# Side-chain swaps in a minibinder against thiamine-phosphate synthase

Target, thiamine-phosphate synthase from Bacillaceae: MVFNRESLAVYFILGSQNVKDKDPLFILEEALKGGISCFQFREKGFSAKSGSEKYDLARQMQKLCHQYRVPFFVNDDLELAINLNADGIHVGQDDIPVNQIREIAPETMKIGLSTTSVEEAIEAARLGVDYIGVGPIFPTMTKSDAKAPISLSGIQKIRNAVSDIPIVAIGGIELTDVVSVRKAGADGVAVISAISLADEPQLAAQAFVNLSANQ

Starting binder, 70 residues: QEFRLSGNSSGSKNAYAYLFDLVAELGGDVDADDEAARKAFLAGFREASKSWPDLTYYERLARYIELRKQ

Structure prediction before any mutation:
């Protein structure tokens, strides 16, 4: 599956814990119909699936993403990423080190790394990751482990420090923020609840895509 | 059975343990606690894997282990 800087335009993140009484596969397909450009499977937290249930959900989501030609990433779980032959893995600062991922994972597997500071972004660039997540940009309660927000100026500082690395902005981003976030230097936006909890997830995804395409 | 790696818990750094347990199950003879042996195995596996783009990870690992026995 093709992954490049343009894949970051509308980066959708979802696990079963991000939907209320709805089927996460239905929500994902609605987002795919809306034109999301990349997807991350993130099954994490109190009510998250594990074992074969986690694997089965991930495999079905991957199949949907590939039907729409959208790259499929796995959050944190290197074993799952390898078993699915995922297009990439995304990790945070406290997860498996990038150098270990690179030694073990297929060379074709893309690596994304979460960063919250210029220092972390510079190190990510030195490690040669395929993109960085930058955030949280704004206050958010969607991820229980979110750090203090860094705002639009945080994006600018990071972009200036690591001019060539693809950046996806994450954390508290709403539709009205997309233009300013991209002007600050992000190549796209990552969202969870802005799409997963929308009354009409397909239209919500489409709206994000329309704003990203005009930049 | 599915391929298994350690490291899914917060702060876990030991993905090598599960990989080299699998290597042993496949008949590999690599001391994972020997850093030089571990790195040599992984470097050789990564290089050999370039020749097998259509195999799954498990299939590549099994084939590489079999080649090392020759």
């Amino acid at each position: 599956m093709v992954f490049n800087r343009e894949s970051l335009a509308v980066y959708f993140i979802l696990g079963s814990q991000n939907v209320k009484d709805k089927d996460p596969l239905f929500i994902l397909e609605e987002a795919l119909k809306g034109g999301i450009s990349c997807f991350q499977f993130r099954e994490k937290g109190f009510s998250a699936k594990s074992g074969s249930e986690k694997y089965d959900l991930a495999r079905q989501m991957q199949k949907l993403c590939h039907q729409y030609r959208v790259p499929f990433f796995v959050n944190d779980d290197l074993e799952l990423a390898i078993n699915l032959n995922a297009d990439g893995i995304h990790v945070g600062q406290d997860d498996i080190p990038v150098n270990q991922i690179r030694e073990i994972a297929p060379e074709t597997m893309k690596i994304g790394l979460s960063t919250t500071s210029v220092e972390e972004a510079i190190e990510a660039a030195r490690l040669g990751v395929d993109y960085i997540g930058v955030g949280p940009i704004f206050p958010t309660m969607t991820k229980s482990d979110a750090k203090a927000p860094i705002s639009l100026s945080g994006i600018q500082k990071i972009r200036n420090a690591v001019s060539d690395i693809p950046i996806v902005a994450i954390g508290g981003i709403e539709l009205t923020d997309v233009v300013s976030v991209r002007k600050a230097g992000a190549d796209g936006v990552a969202v969870i609840s802005a799409i997963s909890l929308a009354d009409e997830p397909q239209l919500a995804a489409q709206a994000f895509v329309n704003l990203s395409a005009n930049q | 059975q599915e391929f298994r790696l350690s490291g899914n818990s917060s702060g876990s750094k030991n993905a090598y343990a599960y990989l080299f347990d699998l290597v042993a199950e496949l008949g590999g003879d690599v001391d994972a606690d020997d850093e030089a042996a571990r790195k040599a195995f992984l470097a050789g596996f990564r290089e050999a894997s370039k020749s097998w783009p259509d195999l799954t990870y498990y299939e590549r690992l099994a084939r590489y282990i079999e080649l090392r026995k020759q």

The target site combines hydrophobic residues, including Tyr55, Ile82, Ile104 and Pro106, with the acidic Asp77, Glu79, Glu103 and Glu107. The binder meets it with an N-terminal loop and three helices. All structures and binding effects here are computed, not measured. Each mutant is compared with the parent sequence, meaning the best design so far.

1. What does Glu2Arg/Leu42Lys do? The binder's loop residue Glu2 grazes target Tyr55 and Asn83, while its Leu42, in helix 2, rests on target Glu103. The pair is predicted to be strongly deleterious. No reliable binding mode emerges, and neither swap can be singled out.

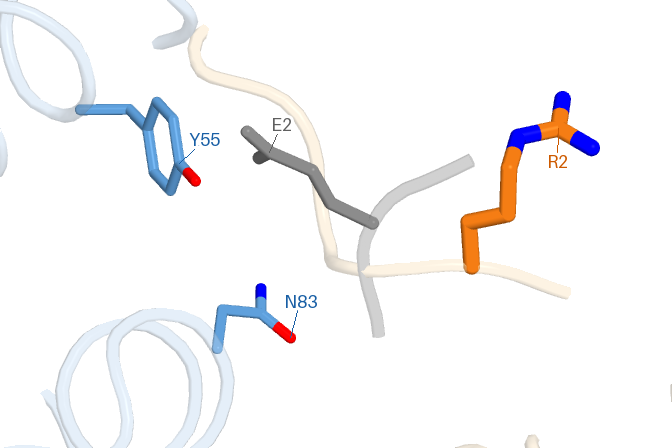
Glu2Arg beside target Tyr55 and Asn83, with the old side chain gray, the new one orange and target residues blue. Here and below, any dashes link polar atoms that lie close in one sampled model; the discussion ignores those that don't recur across predictions.

2. How does Leu5Tyr fare? This loop leucine lies against target Glu79. The swap is predicted to be beneficial and joins the parent sequence. Tyrosine contacts target Gly51, Tyr55, Asp77, Glu79 and Leu80 and hydrogen-bonds to Asp77, while binder Ser6, Gly7 and Ser9 gain hydrogen bonds to target Glu79. The broad ring and its hydroxyl probably anchor the loop.

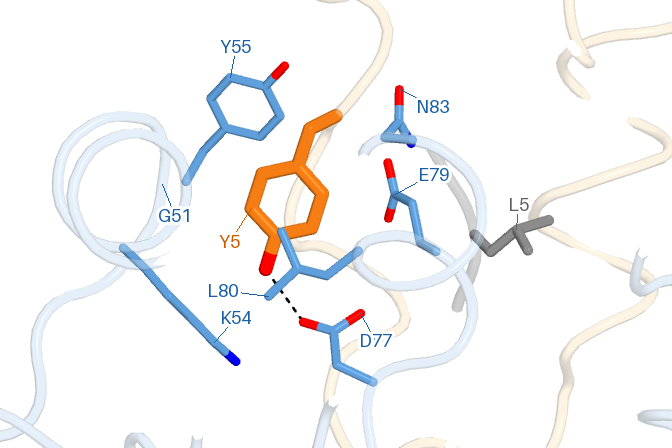
Leu5Tyr among target Gly51, Tyr55, Asp77, Glu79 and Leu80.

3. What about Gly7Arg? The loop glycine's backbone hydrogen-bonds to target Glu79. The prediction is neutral, so the parent sequence stays. Arginine finds no lasting partner, and binder Ser6 and Ser10 lose bonds to target Glu79 and Lys54, respectively, suggesting that these bonds are dispensable.

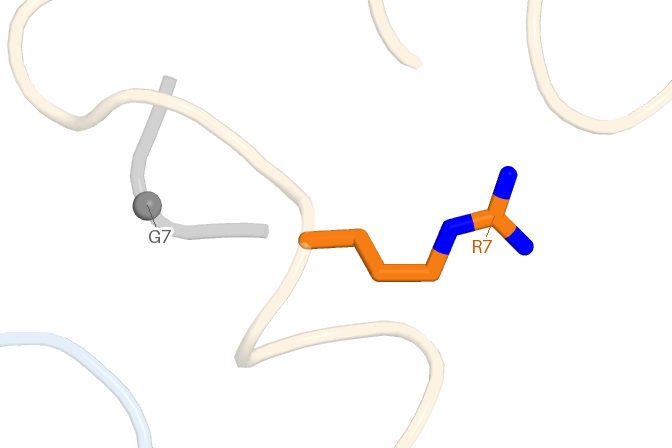
Gly7Arg, with no target residue near enough to draw.

4. What follows from Ser10Asn/Tyr16Asn? The loop serine hydrogen-bonds to target Lys54 and Asp77. The tyrosine, in helix 1, covers target Gln100, Glu103 and Ile104 and hydrogen-bonds to Glu103. This mutant is predicted to be strongly deleterious. It cannot be placed with confidence, so contacts do not reveal the cause.

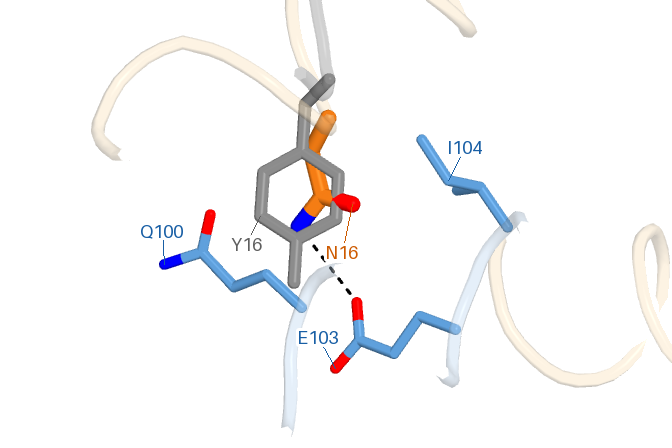
Tyr16Asn beside target Gln100, Glu103 and Ile104.

5. Does Ala15Val matter? This helix 1 alanine touches target Ile96. The swap is predicted to be neutral and is not kept. Valine meets target Leu78 and Ile104 instead, perhaps an even hydrophobic trade, and binder Ser10 loses its bond to target Lys54.

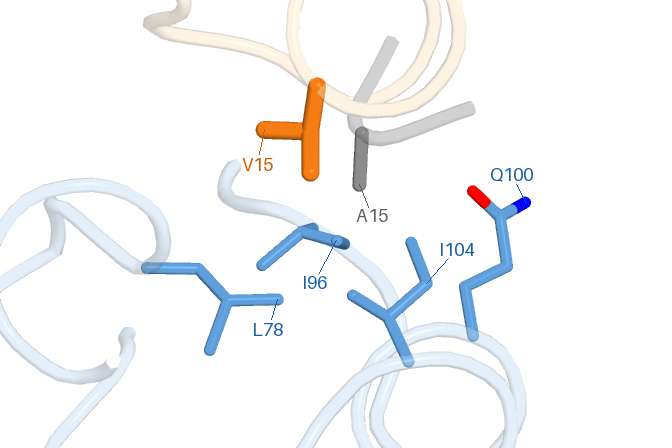
Ala15Val among target Leu78, Ile96, Gln100 and Ile104.

6. What happens with Leu19Phe/Arg46Glu? The helix 1 leucine sits on target Ile104, and the helix 2 arginine skims target Arg102, Glu103 and Glu107. The predicted effect is strongly deleterious, with no dependable pose. Glutamate may be repelled by the target's acids, or phenylalanine may be too bulky.

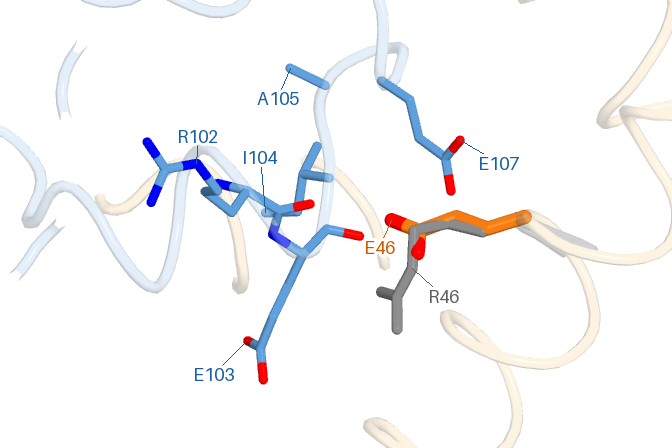
Arg46Glu near target Arg102, Glu103 and Glu107.

7. How does Tyr5Ser/Lys13Met compare? In the loop, the tyrosine spans target Gly51, Tyr55, Asp77, Glu79 and Leu80, and the lysine touches target Asp94. The mutant is predicted to be deleterious. Serine hydrogen-bonds to target Glu79, methionine makes no stable contact, and binder Gly7, Ser9 and Ser10 lose hydrogen bonds. Losing the ring is a plausible cause, though it is not isolated here.

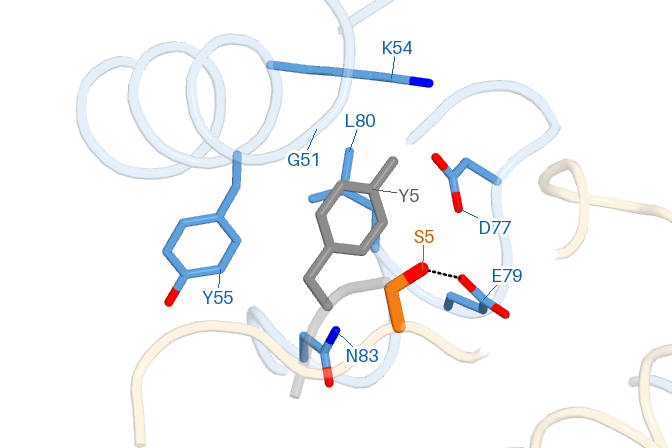
Tyr5Ser among target Gly51, Tyr55, Asp77, Glu79 and Leu80.

8. What comes of Tyr18Asn/Leu42Tyr? The helix 1 tyrosine lies against target Glu79, and the leucine brushes target Glu103 and Ile104. Together the swaps are predicted to be strongly deleterious. No convincing complex results, possibly from lost packing at binder position 18, crowding at 42, or both.

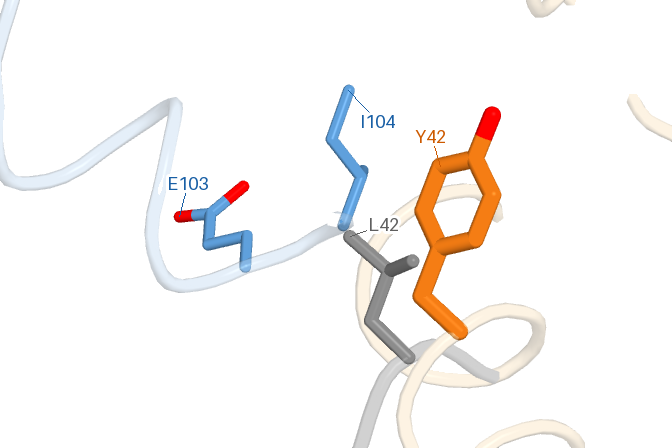
Leu42Tyr beside target Glu103 and Ile104.

9. And Ala15Arg/Leu42Phe? The alanine contacts target Ile96, while the leucine only just reaches target Glu103 and Ile104. A deleterious effect is predicted. Arginine still touches that isoleucine, phenylalanine presses against target Glu103 and Ile104, and binder Ser10 loses its bond to target Lys54. Neutral mutants lose that bond too, so the contacts leave this result unexplained.

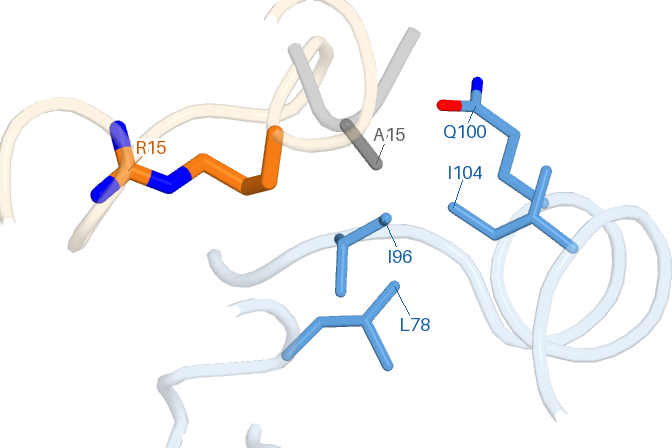
Ala15Arg among target Leu78, Ile96, Gln100 and Ile104.

10. What does Gly11Lys/Tyr18Trp do? The loop glycine grazes target Asp76, and the tyrosine rests on target Glu79. Predicted to be beneficial, this mutant becomes the parent sequence. Lysine has no steady partner, but tryptophan reaches both Glu79 and Ile82 of the target, and the backbone of binder Arg4 bonds to target Asn83. The larger ring may add hydrophobic packing, and lysine may complement the site's negative charge.

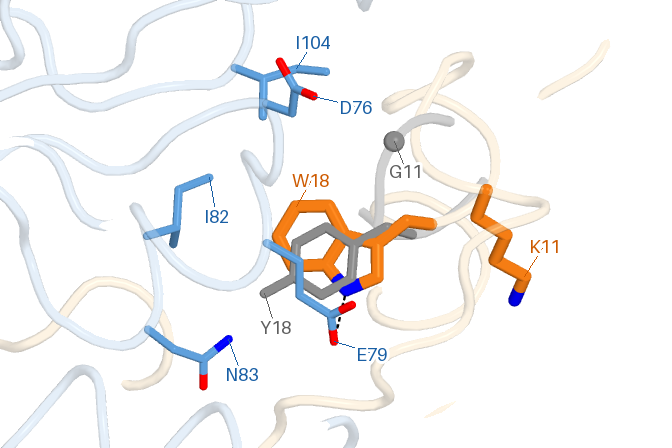
Gly11Lys/Tyr18Trp near target Asp76, Glu79, Ile82 and Asn83.

11. How does Tyr57Ser fare? This helix 3 tyrosine lies on target Ile82 and Pro106 and hydrogen-bonds to the backbone of target Ile104. The swap is predicted to be strongly deleterious. Serine keeps only the Ile82 contact and the binder shifts, probably because a short side chain cannot bridge this patch.

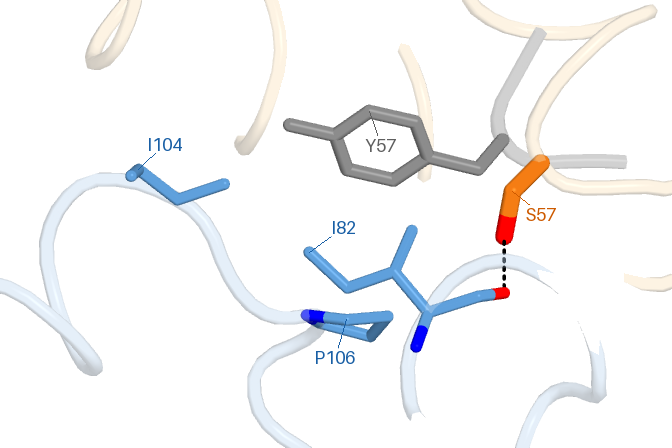
Tyr57Ser beside target Ile82, Ile104 and Pro106.

12. What about Tyr16Asp? The ring covers target Gln100, Glu103 and Ile104, with a hydrogen bond to Glu103. The predicted effect is neutral, and tyrosine stays. Aspartate touches only target Ile104, and several other contacts lapse, although binder Arg46 gains packing against target Glu103. The contacts do not readily explain this tolerance, which cautions against blaming ring loss alone for mutant 4.

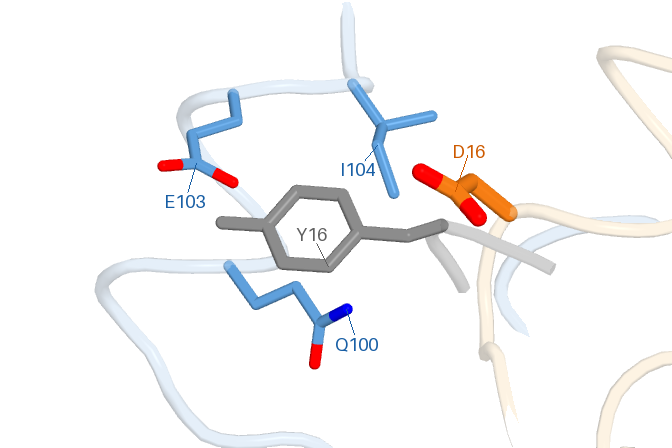
Tyr16Asp beside target Gln100, Glu103 and Ile104.

13. What happens with Leu19Val/Lys50Arg? The leucine sits on target Ile104, and the helix 2 lysine scarcely reaches target Glu107. The pair is predicted to be beneficial, and both swaps enter the parent sequence. Valine retains the Ile104 contact, while arginine lies against target Glu107 and forms a salt bridge. That charge pairing may explain the gain, though neither swap is tested alone.

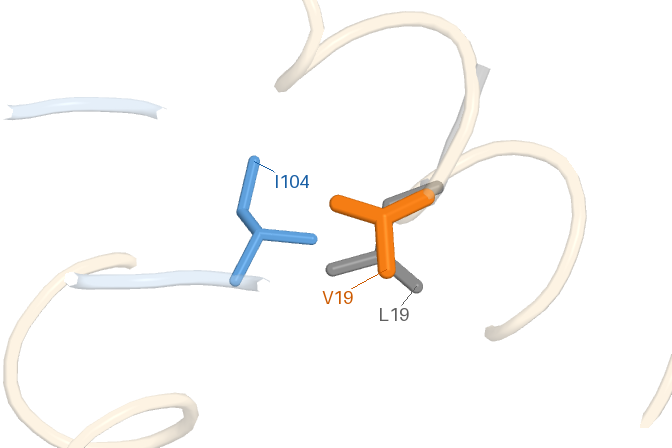
Leu19Val beside target Ile104.

14. Does Tyr57Val matter? The tyrosine contacts target Ile82, Ile104 and Pro106 and bonds to the Ile104 backbone. The prediction is strongly deleterious. Valine touches target Ile82 and makes a backbone hydrogen bond to target Asn83, while binder Tyr16 and Trp18 lose their packing against target Ile104 and Ile82, respectively. Hydrophobicity alone apparently cannot replace tyrosine's reach and hydroxyl.

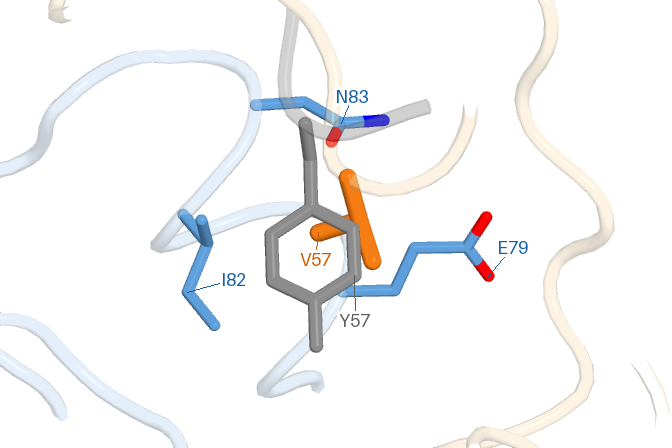
Tyr57Val near target Glu79, Ile82 and Asn83.

15. What follows from Ser9Gly/Glu35Pro? The loop serine brushes target Asp77 and Glu79, and the helix 2 glutamate has no lasting target contact. The mutant is predicted to be neutral and is set aside. Glycine's backbone bonds to target Glu79 and proline stays off the interface, suggesting that neither original side chain contributes much.

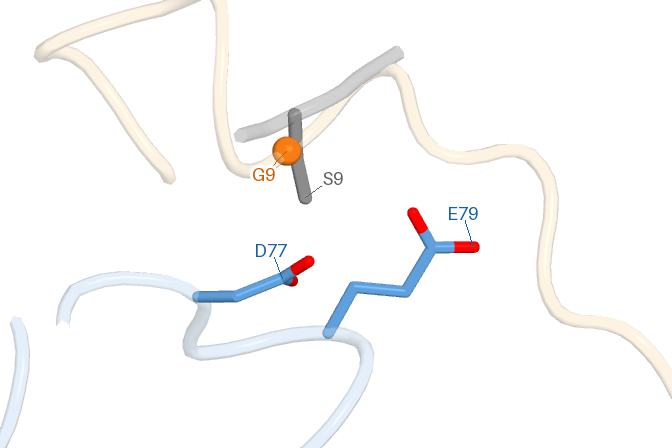
Ser9Gly beside target Asp77 and Glu79.

16. How does Lys13Gly/Asn14Ser compare? In the loop, the lysine meets target Asp94 and the asparagine skims target Gln100. A neutral effect is predicted, leaving the parent sequence unchanged. Neither new residue holds a contact, binder Ser10 leaves target Asp77, and binder Ala15 loses its backbone bond to target Gln100. These interactions seem secondary.

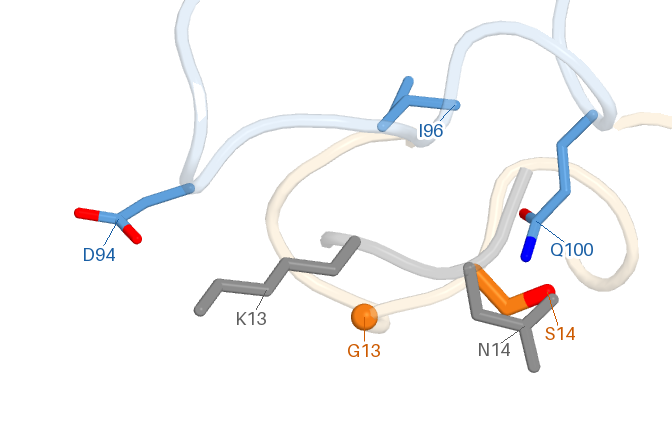
Lys13Gly/Asn14Ser near target Asp94, Ile96 and Gln100.

17. What comes of Ala15Tyr/Tyr57Lys? The alanine touches target Ile96 and bonds through its backbone to target Gln100, while the tyrosine bridges target Ile82, Ile104 and Pro106. The pair is predicted to be strongly deleterious, and no trustworthy pose remains. This fits the other losses of binder Tyr57, though bulk at position 15 may contribute.

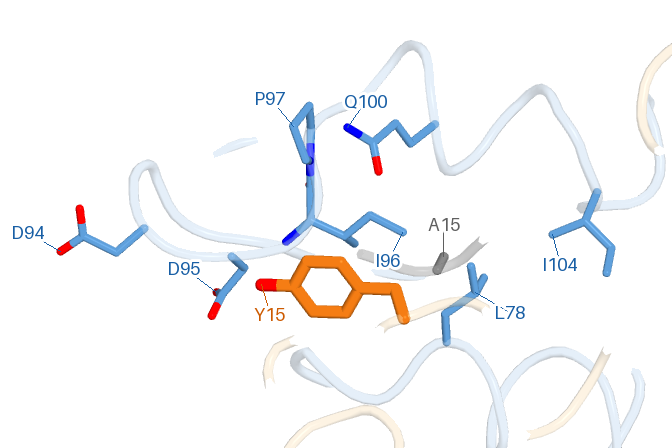
Ala15Tyr among target Leu78, Ile96, Gln100 and Ile104.

The best design is mutant 13, which carries Leu5Tyr/Gly11Lys/Tyr18Trp/Leu19Val/Lys50Arg. It has a confidently modelled interface and is predicted to bind far better than the starting binder.

Its sequence: QEFRYSGNSSKSKNAYAWVFDLVAELGGDVDADDEAARKAFLAGFREASRSWPDLTYYERLARYIELRKQ

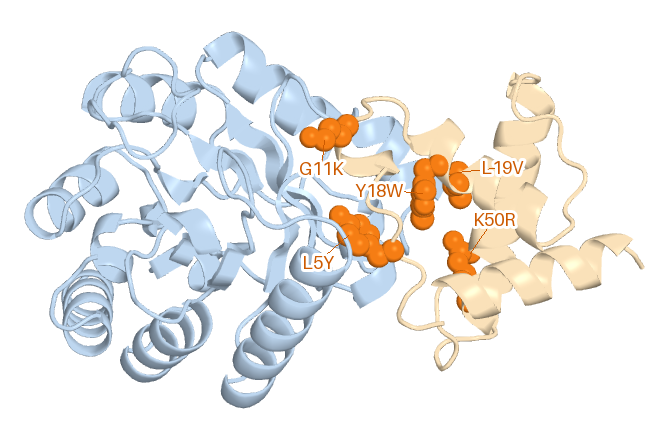
The final complex, with the target pale blue, the binder pale orange and side chains that differ from the start as orange spheres.

The predictions favor aromatic side chains that both pack and hydrogen-bond. The clearest cases are binder Tyr5, lying across target Tyr55, Asp77 and Glu79, and binder Tyr57, spanning target Ile82, Ile104 and Pro106. Paired swaps also support tryptophan at binder position 18 against target Glu79 and Ile82, a compact aliphatic residue at 19 on target Ile104, and arginine at 50 opposite target Glu107. Binder Lys11 accompanies the tryptophan, but its own contribution is unknown.

Binder positions 7, 9, 13, 14, 16 and 35 each tolerate at least one replacement, and position 15 accepts valine. The predictions argue most clearly against shrinking Tyr57. With less certainty, because the swaps come in pairs, they also disfavor small polar residues at binder positions 5 and 18, large ones at 15 and 19, lysine or aromatics at 42, and an acid at 46 facing the target's glutamates.